Scientist: The target is the iron donor protein CyaY from an Alphaproteobacteria bacterium: MEDQAFEAIAANLLEAWAELIEDTVDVDVDCDGSVLSVELDDGRIFILNRHRPLKQLWLSSPISGASHYAWDEATQSWLGTREQGRLDTLFSDDLSTAIGEKITLTQPA

The starting nanobody, numbered sequentially along its chain, is: QVQLVESGGGLVQAGGSLRLSCAASGFTVYSYAMYWYRQAPGKEREWVAAIFPYTDRTEYADSVKGRFTISRDNAKNTVYLQMNSLKPEDTAVYYCYVGMYDDYWGQGTQVTVSA

Modelled complex:
């Protein structure tokens, strides 16, 4: 994957998910282009950050811990580098568990 | 101006310990993911350890897990790598890295582990 393609796909995802979460749930969302943070009322924090040297997104979840994702051209999705499955599924599941209501994070078009 | 300066490298016997420091300026180490990388002679630079922004969550490459510990001191704006149970295959130049709008690397510090 080219560096510019990675930057575009990653930035689009971080921005889209920041907006979606902020519009859907009453939680504290911040995104500065490289780090998406979601702070819950109880002080737990989700972090999704860009790791440019490996062309990955890194998730820190208070539910499932840390995981790393790379863009997969064949499936057009962010797949876990240790066979953790899809980023959108895991983040959606963990966020839903932490908040207590169903949240579905869809990848932007 | 963003700057990263590593120190603490040296020559150590296998089984020994070293503590590396990365003094940062131009940004707050708490607000960004901070990383250690290393490059052995003739090899590609490889990731070693990371600490997430805003939390104390850490991550390690499989080859160093259980032996190395990344930490930070926000008051000193410094990141550390405590390296225990060192092996000859840990011999490398170690780099501190932060990714912001641009990539910033320190100059590196040499770690040499003798058999």
């Amino acid at each position: 994957m080219e560096d510019q393609a990675f930057e575009a796909i990653a930035a689009n995802l971080l921005e889209a998910w920041a907006e979606l979460i902020e519009d859907t749930v009453d939680v504290d969302v911040d995104c500065d282009g490289s780090v998406l943070s979601v702070e819950l009322d109880d002080g737990r924090i989700f972090i999704l950050n860009r790791h440019r040297p490996l062309k990955q997104l890194w998730l820190s979840s208070p539910i499932s811990g840390a995981s790393h994702y790379a863009w997969d051209e064949a499936t057009q999705s962010w797949l876990g580098t240790r066979e953790q499955g899809r980023l959108d599924t895991l983040f959606s599941d963990d966020l839903s568990t932490a908040i207590g209501e169903k949240i579905t994070l869809t990848q932007p078009a | 101006q963003v700057q990263l300066v590593e120190s603490g490298g040296g020559l150590v016997q296998a089984g020994g310990s070293l503590r590396l420091s990365c003094a940062a300026s131009g940004f707050t180490v708490y607000s960004y993911a901070m990383y250690w990388y290393r490059q052995a002679p003739g090899k590609e630079r490889e990731w070693v350890a990371a600490i997430f922004p805003y939390t104390d969550r850490t991550e390690y490459a499989d080859s160093v897990k259980g032996r190395f510990t990344i930490s930070r001191d926000n008051a000193k704006n410094t990141v550390y790598l405590q390296m225990n149970s060192l092996k000859p295959e840990d011999t490398a130049v170690y780099y501190c890295y932060v990714g912001m709008y641009d990539d910033y690397w320190g100059q590196g510090t040499q770690v040499t582990v003798s058999a």

Colleague: Every structure and binding outcome here is a computed prediction, with nothing measured in an assay.

Scientist: The first candidate has Tyr30→Asp and Ala33→Met in the binder's CDR1. Tyr30 has no lasting target contact, and Ala33 just grazes the target's Asn49. Is the pair likely to harm binding?

Colleague: Yes, it is predicted to be harmful. Met33 reaches the target's Asn49 and Trp58, Asp30 stays out of contact, and the binder's Pro53 loses the target's Val35. Either substitution could be responsible.

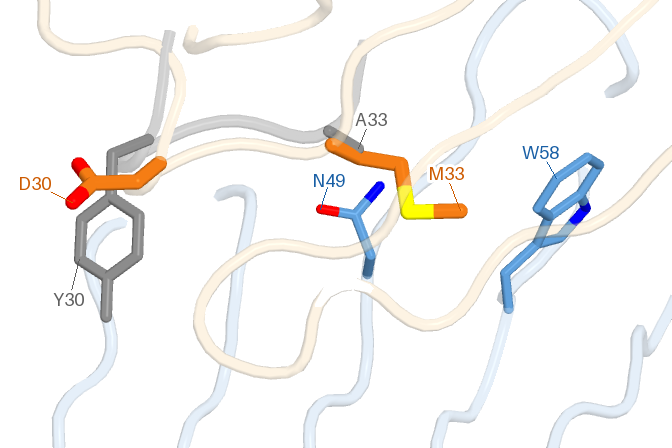
Ala33→Met and Tyr30→Asp with the target's Asn49 and Trp58, showing old side chains in gray, new ones in orange and target residues in blue. Only one of the repeated predictions is pictured each time, with dashes for its possible hydrogen bonds; the text follows the consensus of the predictions, so the two can differ.

Scientist: Gly99 in CDR3 makes no persistent contact. What happens with Gly99→Ser?

Colleague: Predicted binding gets weaker. Serine only brushes the target's Ser34, Arg50 and Arg52. The loop may need glycine's backbone freedom, though the contacts don't settle that.

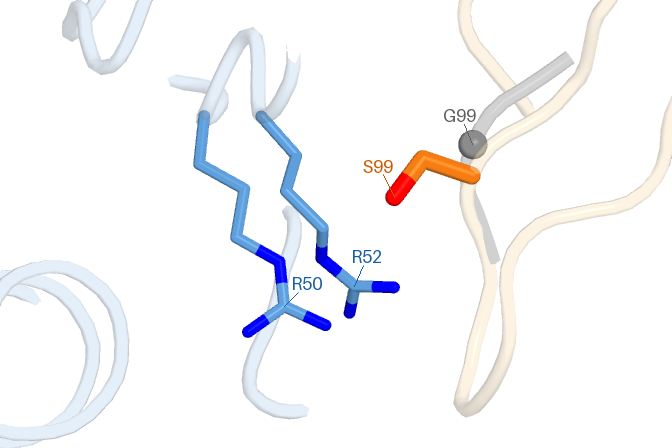
Gly99→Ser with the target's Arg50 and Arg52.

Scientist: CDR2's Thr55 skims the target's Ile47, while CDR3's Asp103 packs against its Arg52 and forms a salt bridge. How does Thr55→Tyr with Asp103→Trp rank against the template, our best design so far?

Colleague: The template is predicted to bind far more strongly, and the candidate has no reliable placement on the target. Tryptophan cannot keep the salt bridge, and either bulky ring might crowd the interface.

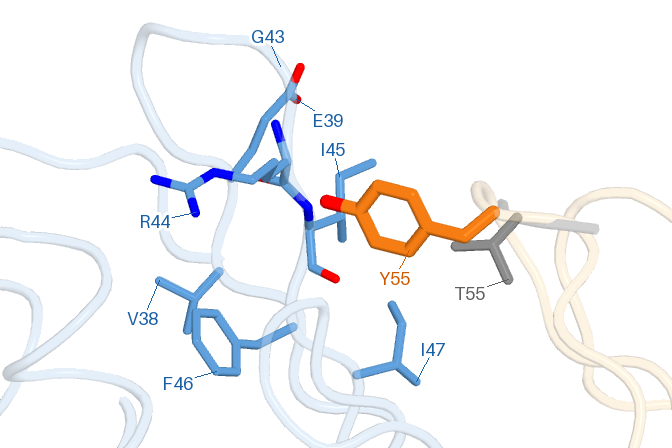
Thr55→Tyr, overlaid on the template's pose, with target residues including Ile45, Phe46 and Ile47.

Scientist: In CDR2, Phe52 lies against the target's Ile47, Trp58, Leu59, Ser60 and Ala66. The binder's Arg57 hydrogen-bonds to Ser60 and the Ser61 backbone. Is binding gained or reduced with Phe52→Asp and Arg57→His?

Colleague: Greatly reduced in the prediction, again without a trustworthy pose. Aspartate would put a charge on a largely nonpolar patch, and histidine probably lacks arginine's reach. Their effects can't be separated.

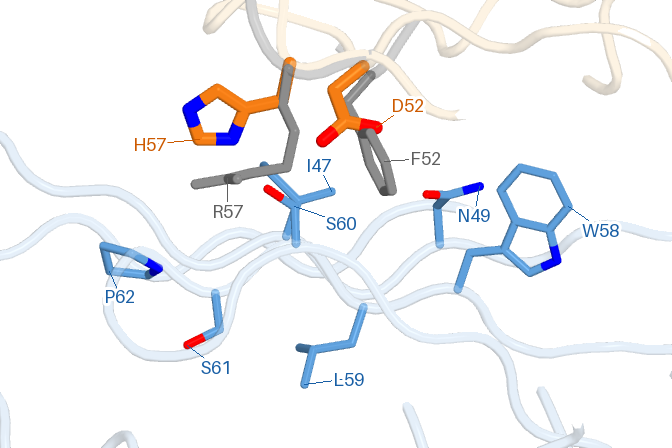
Phe52→Asp and Arg57→His, overlaid on the template's pose, with target residues including Ile47, Trp58, Ser60 and Ser61.

Scientist: After Phe52→Tyr alone, on that same patch, does the binder hold on more or less avidly?

Colleague: Apparently neither; modelled binding looks unchanged. Tyrosine keeps the target's Ile47, Trp58 and Ser60, although a few other contacts slip. Retaining the aromatic ring seems sufficient.

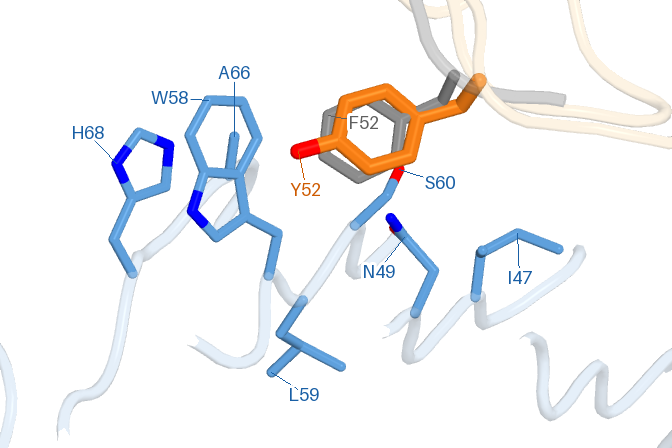
Phe52→Tyr with target residues including Ile47, Trp58 and Ser60.

Scientist: The backbone of Met100 in CDR3 hydrogen-bonds to the target's Arg50 and Arg52. Does Met100→Leu improve binding?

Colleague: No, it is predicted to be roughly neutral. The Arg50 bond stays and the Arg52 bond goes, while the binder's Tyr32 and Tyr54 pick up the target's Asp32 and Ser37, respectively. A position working through its backbone plausibly tolerates a similar side chain.

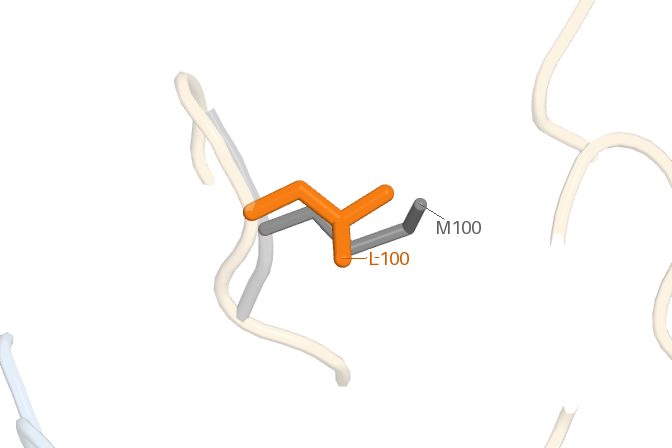
Met100→Leu, with no target residue near enough to be drawn.

Scientist: Tyr35 in CDR1 hydrogen-bonds to the target's Asn49 and His51 and rests on His51 and Trp58. Is Tyr35→Val likely to be harmful?

Colleague: No, it is predicted to be beneficial, and this becomes the template. Valine gives up both hydrogen bonds but keeps the packing, and the binder's Tyr97 now reaches His51. Perhaps the smaller side chain lets the surfaces settle together better.

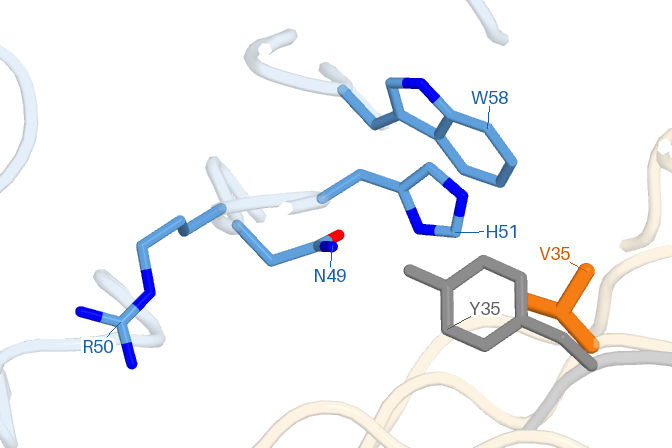
Tyr35→Val with the target's Asn49, Arg50, His51 and Trp58.

Scientist: On that template, Ala33 still just grazes the target's Asn49, and Phe52 covers the patch around its Trp58. What happens with Ala33→Met and Phe52→Tyr?

Colleague: Predicted binding improves, so both are carried forward. Met33 packs against the target's Asn49, His51 and Trp58, while the binder's Val35 lets go of Trp58. Tyr52 keeps phenylalanine's contacts. Methionine may fill room left by shrinking position 35, but this pair alone can't assign credit.

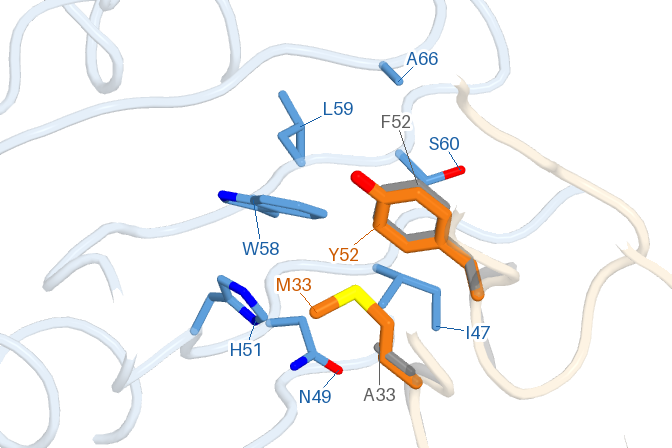
Phe52→Tyr and Ala33→Met with target residues including Asn49, His51, Trp58 and Ser60.

Scientist: CDR2's Glu59 now touches the target's Ala66, hydrogen-bonds to its His68 and forms a salt bridge with its Arg82. How does Glu59→Gln rank?

Colleague: The template is expected to bind more strongly. Glutamine keeps the packing and the hydrogen bond but loses the salt bridge. With shape nearly unchanged, the negative charge is probably what matters.

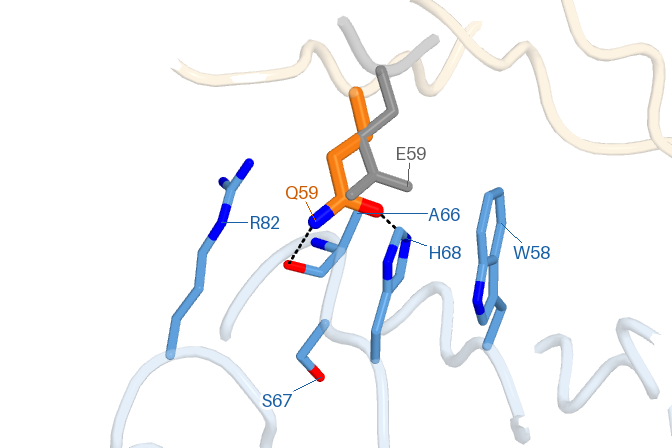
Glu59→Gln with target residues including Ala66, His68 and Arg82.

Scientist: Tyr101 in CDR3 hydrogen-bonds through its backbone to the target's Arg52. Is binding gained or reduced with Tyr101→Ser?

Colleague: Neither, as modelled. Serine makes the same backbone bond, so the ring seems dispensable. The template keeps tyrosine.

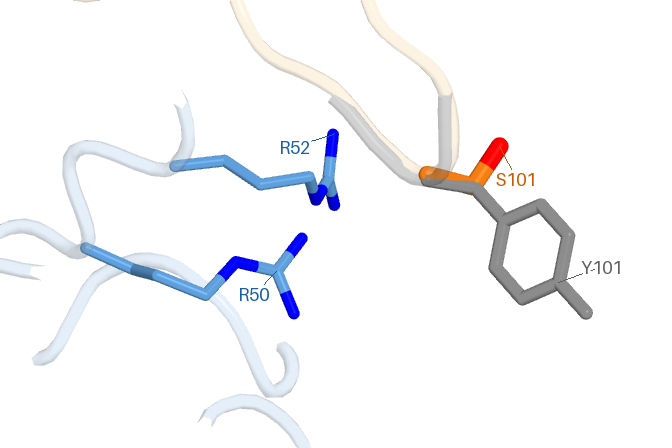
Tyr101→Ser with the target's Arg50 and Arg52.

Scientist: The binder's Tyr32, in CDR1, lightly touches the target's Asp32. After Tyr32→Leu, is binding more or less avid?

Colleague: Predicted binding looks unchanged. Leucine makes no lasting contact, which suggests that the light touch contributes little.

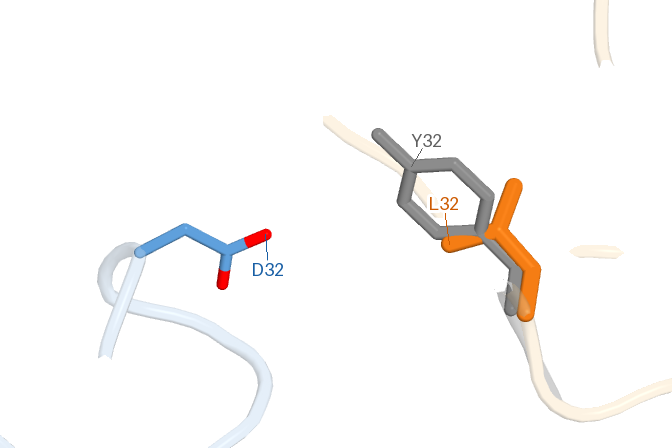
The binder's Tyr32→Leu with the target's Asp32.

Scientist: Tyr52 covers the target's Trp58 patch, and CDR3's Asp102 only brushes its Arg52. Does Tyr52→Trp with Asp102→Arg improve binding?

Colleague: No, the prediction is roughly neutral. Tryptophan keeps the patch except for Ala66, though the binder's Met33, Val35 and Ala50 each lose a contact. Arg102 remains marginal, which may explain why reversing the charge is tolerated.

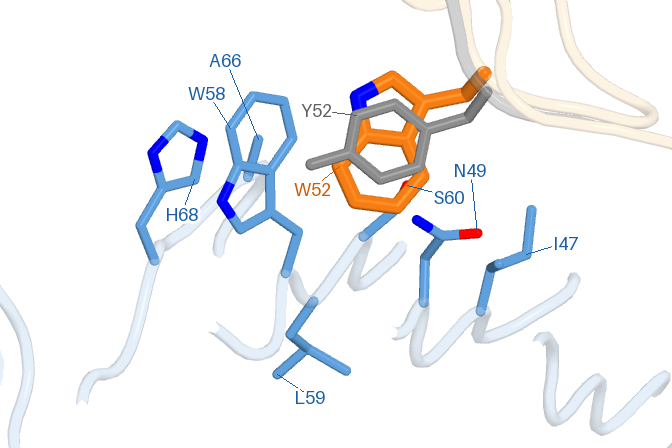
Tyr52→Trp with target residues including Ile47, Trp58, Leu59 and Ser60.

Scientist: CDR2's Tyr54 leans on the target's Ser37 and Ile47, and CDR3's Tyr97 on the target's His51 and Pro53. Are Tyr54→Ser and Tyr97→Thr likely to be harmful?

Colleague: Yes, the predicted loss is large. Ser54 falls out of contact, Thr97 scarcely reaches the target's Pro53, and the binder's Arg57 loses some packing. A few new contacts elsewhere don't compensate. The short side chains probably cannot replace the rings' surface, though either change could dominate.

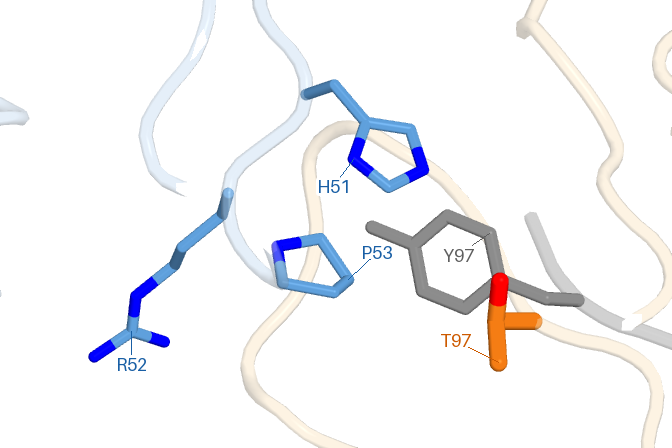
Tyr97→Thr with the target's His51, Arg52 and Pro53.

Scientist: What happens with Tyr52→Phe, restoring the original ring on the target's Trp58 patch?

Colleague: Nothing really changes in predicted binding, and the contacts are the same. The hydroxyl seems unnecessary, which points to Met33 as the source of the earlier joint gain. Tyr52 stays in the template.

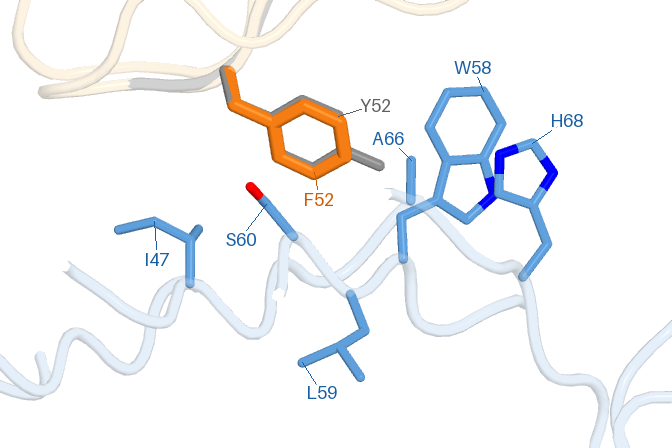
Tyr52→Phe with target residues including Ile47, Trp58, Ser60 and Ala66.

Scientist: Met100 makes backbone bonds to the target's Arg50 and Arg52, and Asp103 pairs with that Arg52. How does Met100→Glu with Asp103→Trp rank?

Colleague: The template is predicted to bind more strongly. Glu100 only grazes Arg50, and Trp103 has no lasting contact. Both the backbone bonds and the salt bridge disappear, so a nearby acid seems no replacement for a well-placed one. Neither substitution is isolated, though.

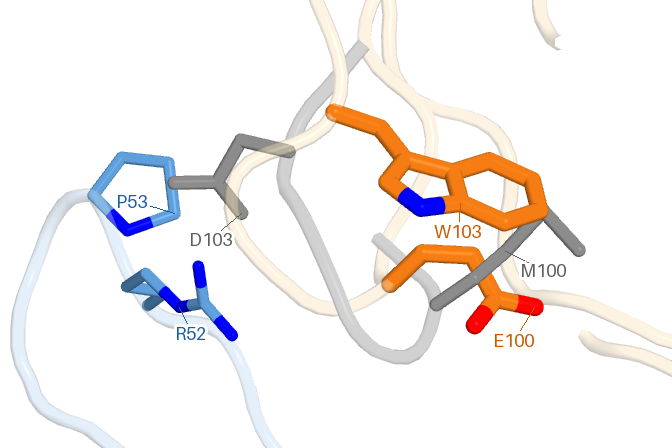
Met100→Glu and Asp103→Trp with the target's Arg52 and Pro53.

Scientist: Take Tyr52→Phe, on the target's Trp58 patch, together with Tyr101→Ala, where the backbone binds the target's Arg52. Is binding gained or reduced?

Colleague: Neither, according to the prediction. Both positions keep their contacts, consistent with needing only a ring at 52 and only the backbone at 101.

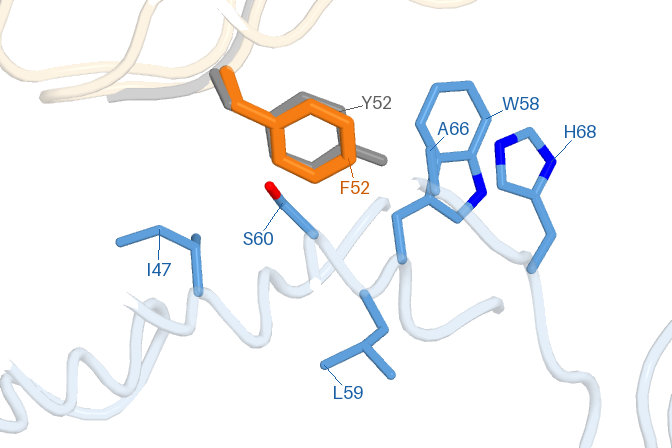
Tyr52→Phe with target residues including Ile47, Trp58, Leu59 and Ala66.

Scientist: Met33 packs against the target's Asn49, His51 and Trp58, and Thr55 now touches its Ile45. After Met33→Tyr and Thr55→Ala, is binding more or less avid?

Colleague: Far less avid, the prediction suggests. Tyr33 keeps only Trp58, Ala55 loses contact, and the binder's Tyr52 comes off Trp58 and Leu59. A rigid ring may fit badly where flexible methionine adapts, but losing threonine could also contribute.

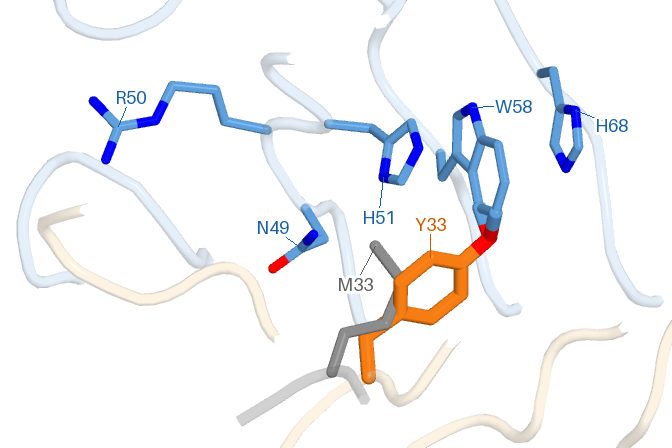
Met33→Tyr with target residues including Asn49, His51 and Trp58.

Scientist: The binder's Pro53, in CDR2, rests on the target's Ile47, and Tyr101 makes its backbone bond to the target's Arg52. Does Pro53→Gln with Tyr101→Ser improve binding?

Colleague: Yes, in the prediction, and both enter the template. Gln53 keeps Ile47 and adds a hydrogen bond to the target's Asn49, while Ser101 keeps the backbone bond. The binder's Val35 trades His51 for Trp58. Since Tyr101→Ser alone is neutral, glutamine's amide is the likely source of the gain.

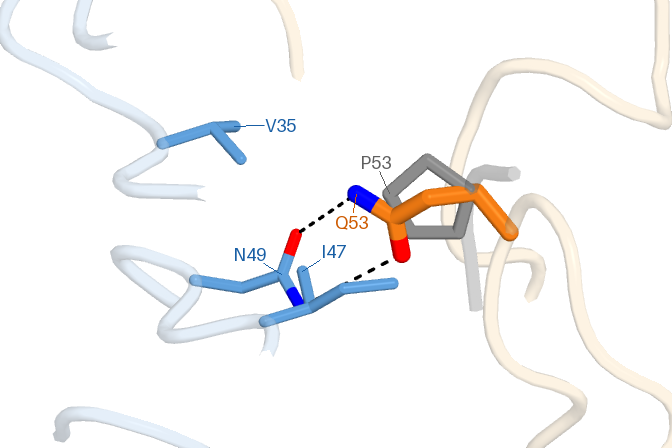
Pro53→Gln with the target's Val35, Ile47 and Asn49.

Scientist: The binder's Val35 now touches only the target's Trp58. Is Val35→Tyr likely to be harmful?

Colleague: Yes, predicted binding weakens. Tyrosine regains a hydrogen bond to the target's His51, but the binder's Met33 loses His51 and its Ala50 loses Trp58. The ring probably crowds its neighbors, consistent with valine's earlier advantage.

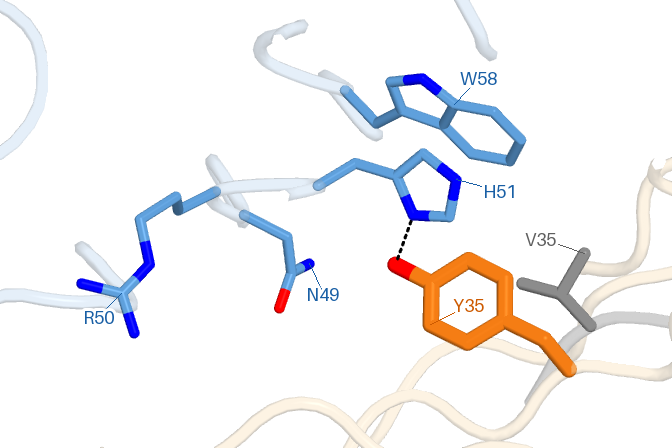
Val35→Tyr with the target's Asn49, Arg50, His51 and Trp58.

Scientist: Which design comes out best overall?

Colleague: The one carrying Ala33→Met, Tyr35→Val, Phe52→Tyr, Pro53→Gln and Tyr101→Ser. It has a confidently modelled interface and is predicted to bind far better than the start: QVQLVESGGGLVQAGGSLRLSCAASGFTVYSYMMVWYRQAPGKEREWVAAIYQYTDRTEYADSVKGRFTISRDNAKNTVYLQMNSLKPEDTAVYYCYVGMSDDYWGQGTQVTVSA

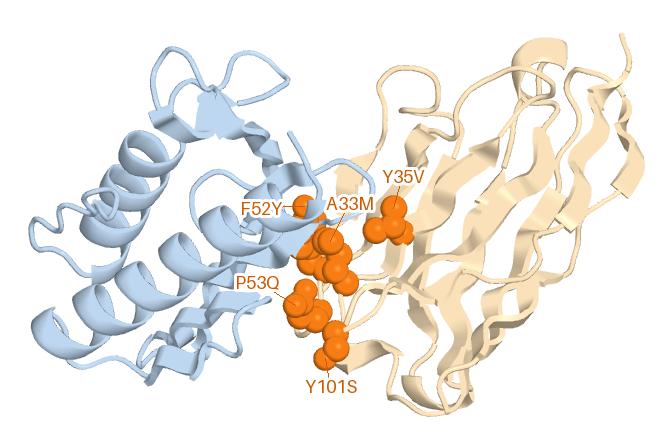
The whole final complex, with the target pale blue, the binder pale orange and side chains that differ from the start as orange spheres.

Scientist: So what does this target want from a binder?

Colleague: The predictions favor close packing around the target's Trp58 and His51, using flexible methionine at binder position 33, small valine at 35 and an aromatic ring at 52, where phenylalanine, tyrosine and tryptophan all serve. They also favor glutamine at 53 to meet the target's Asn49, glutamate at 59 to pair with its Arg82, and glycine at 99.

Evidence from paired substitutions supports keeping the binder's Arg57 for the target's Ser60, Asp103 for its Arg52, and the rings of Tyr54 and Tyr97. Binder positions 100 and 101 work through their backbones, and 32, 101 and 102 appear tolerant.

The predictions argue against tyrosine at 35 and against neutralizing Glu59. Less certainly, they disfavor a ring at 33, an acid at 52 and tryptophan at 103. On this surface, an extra hydrogen bond seems worthwhile only when the surrounding packing can accommodate it.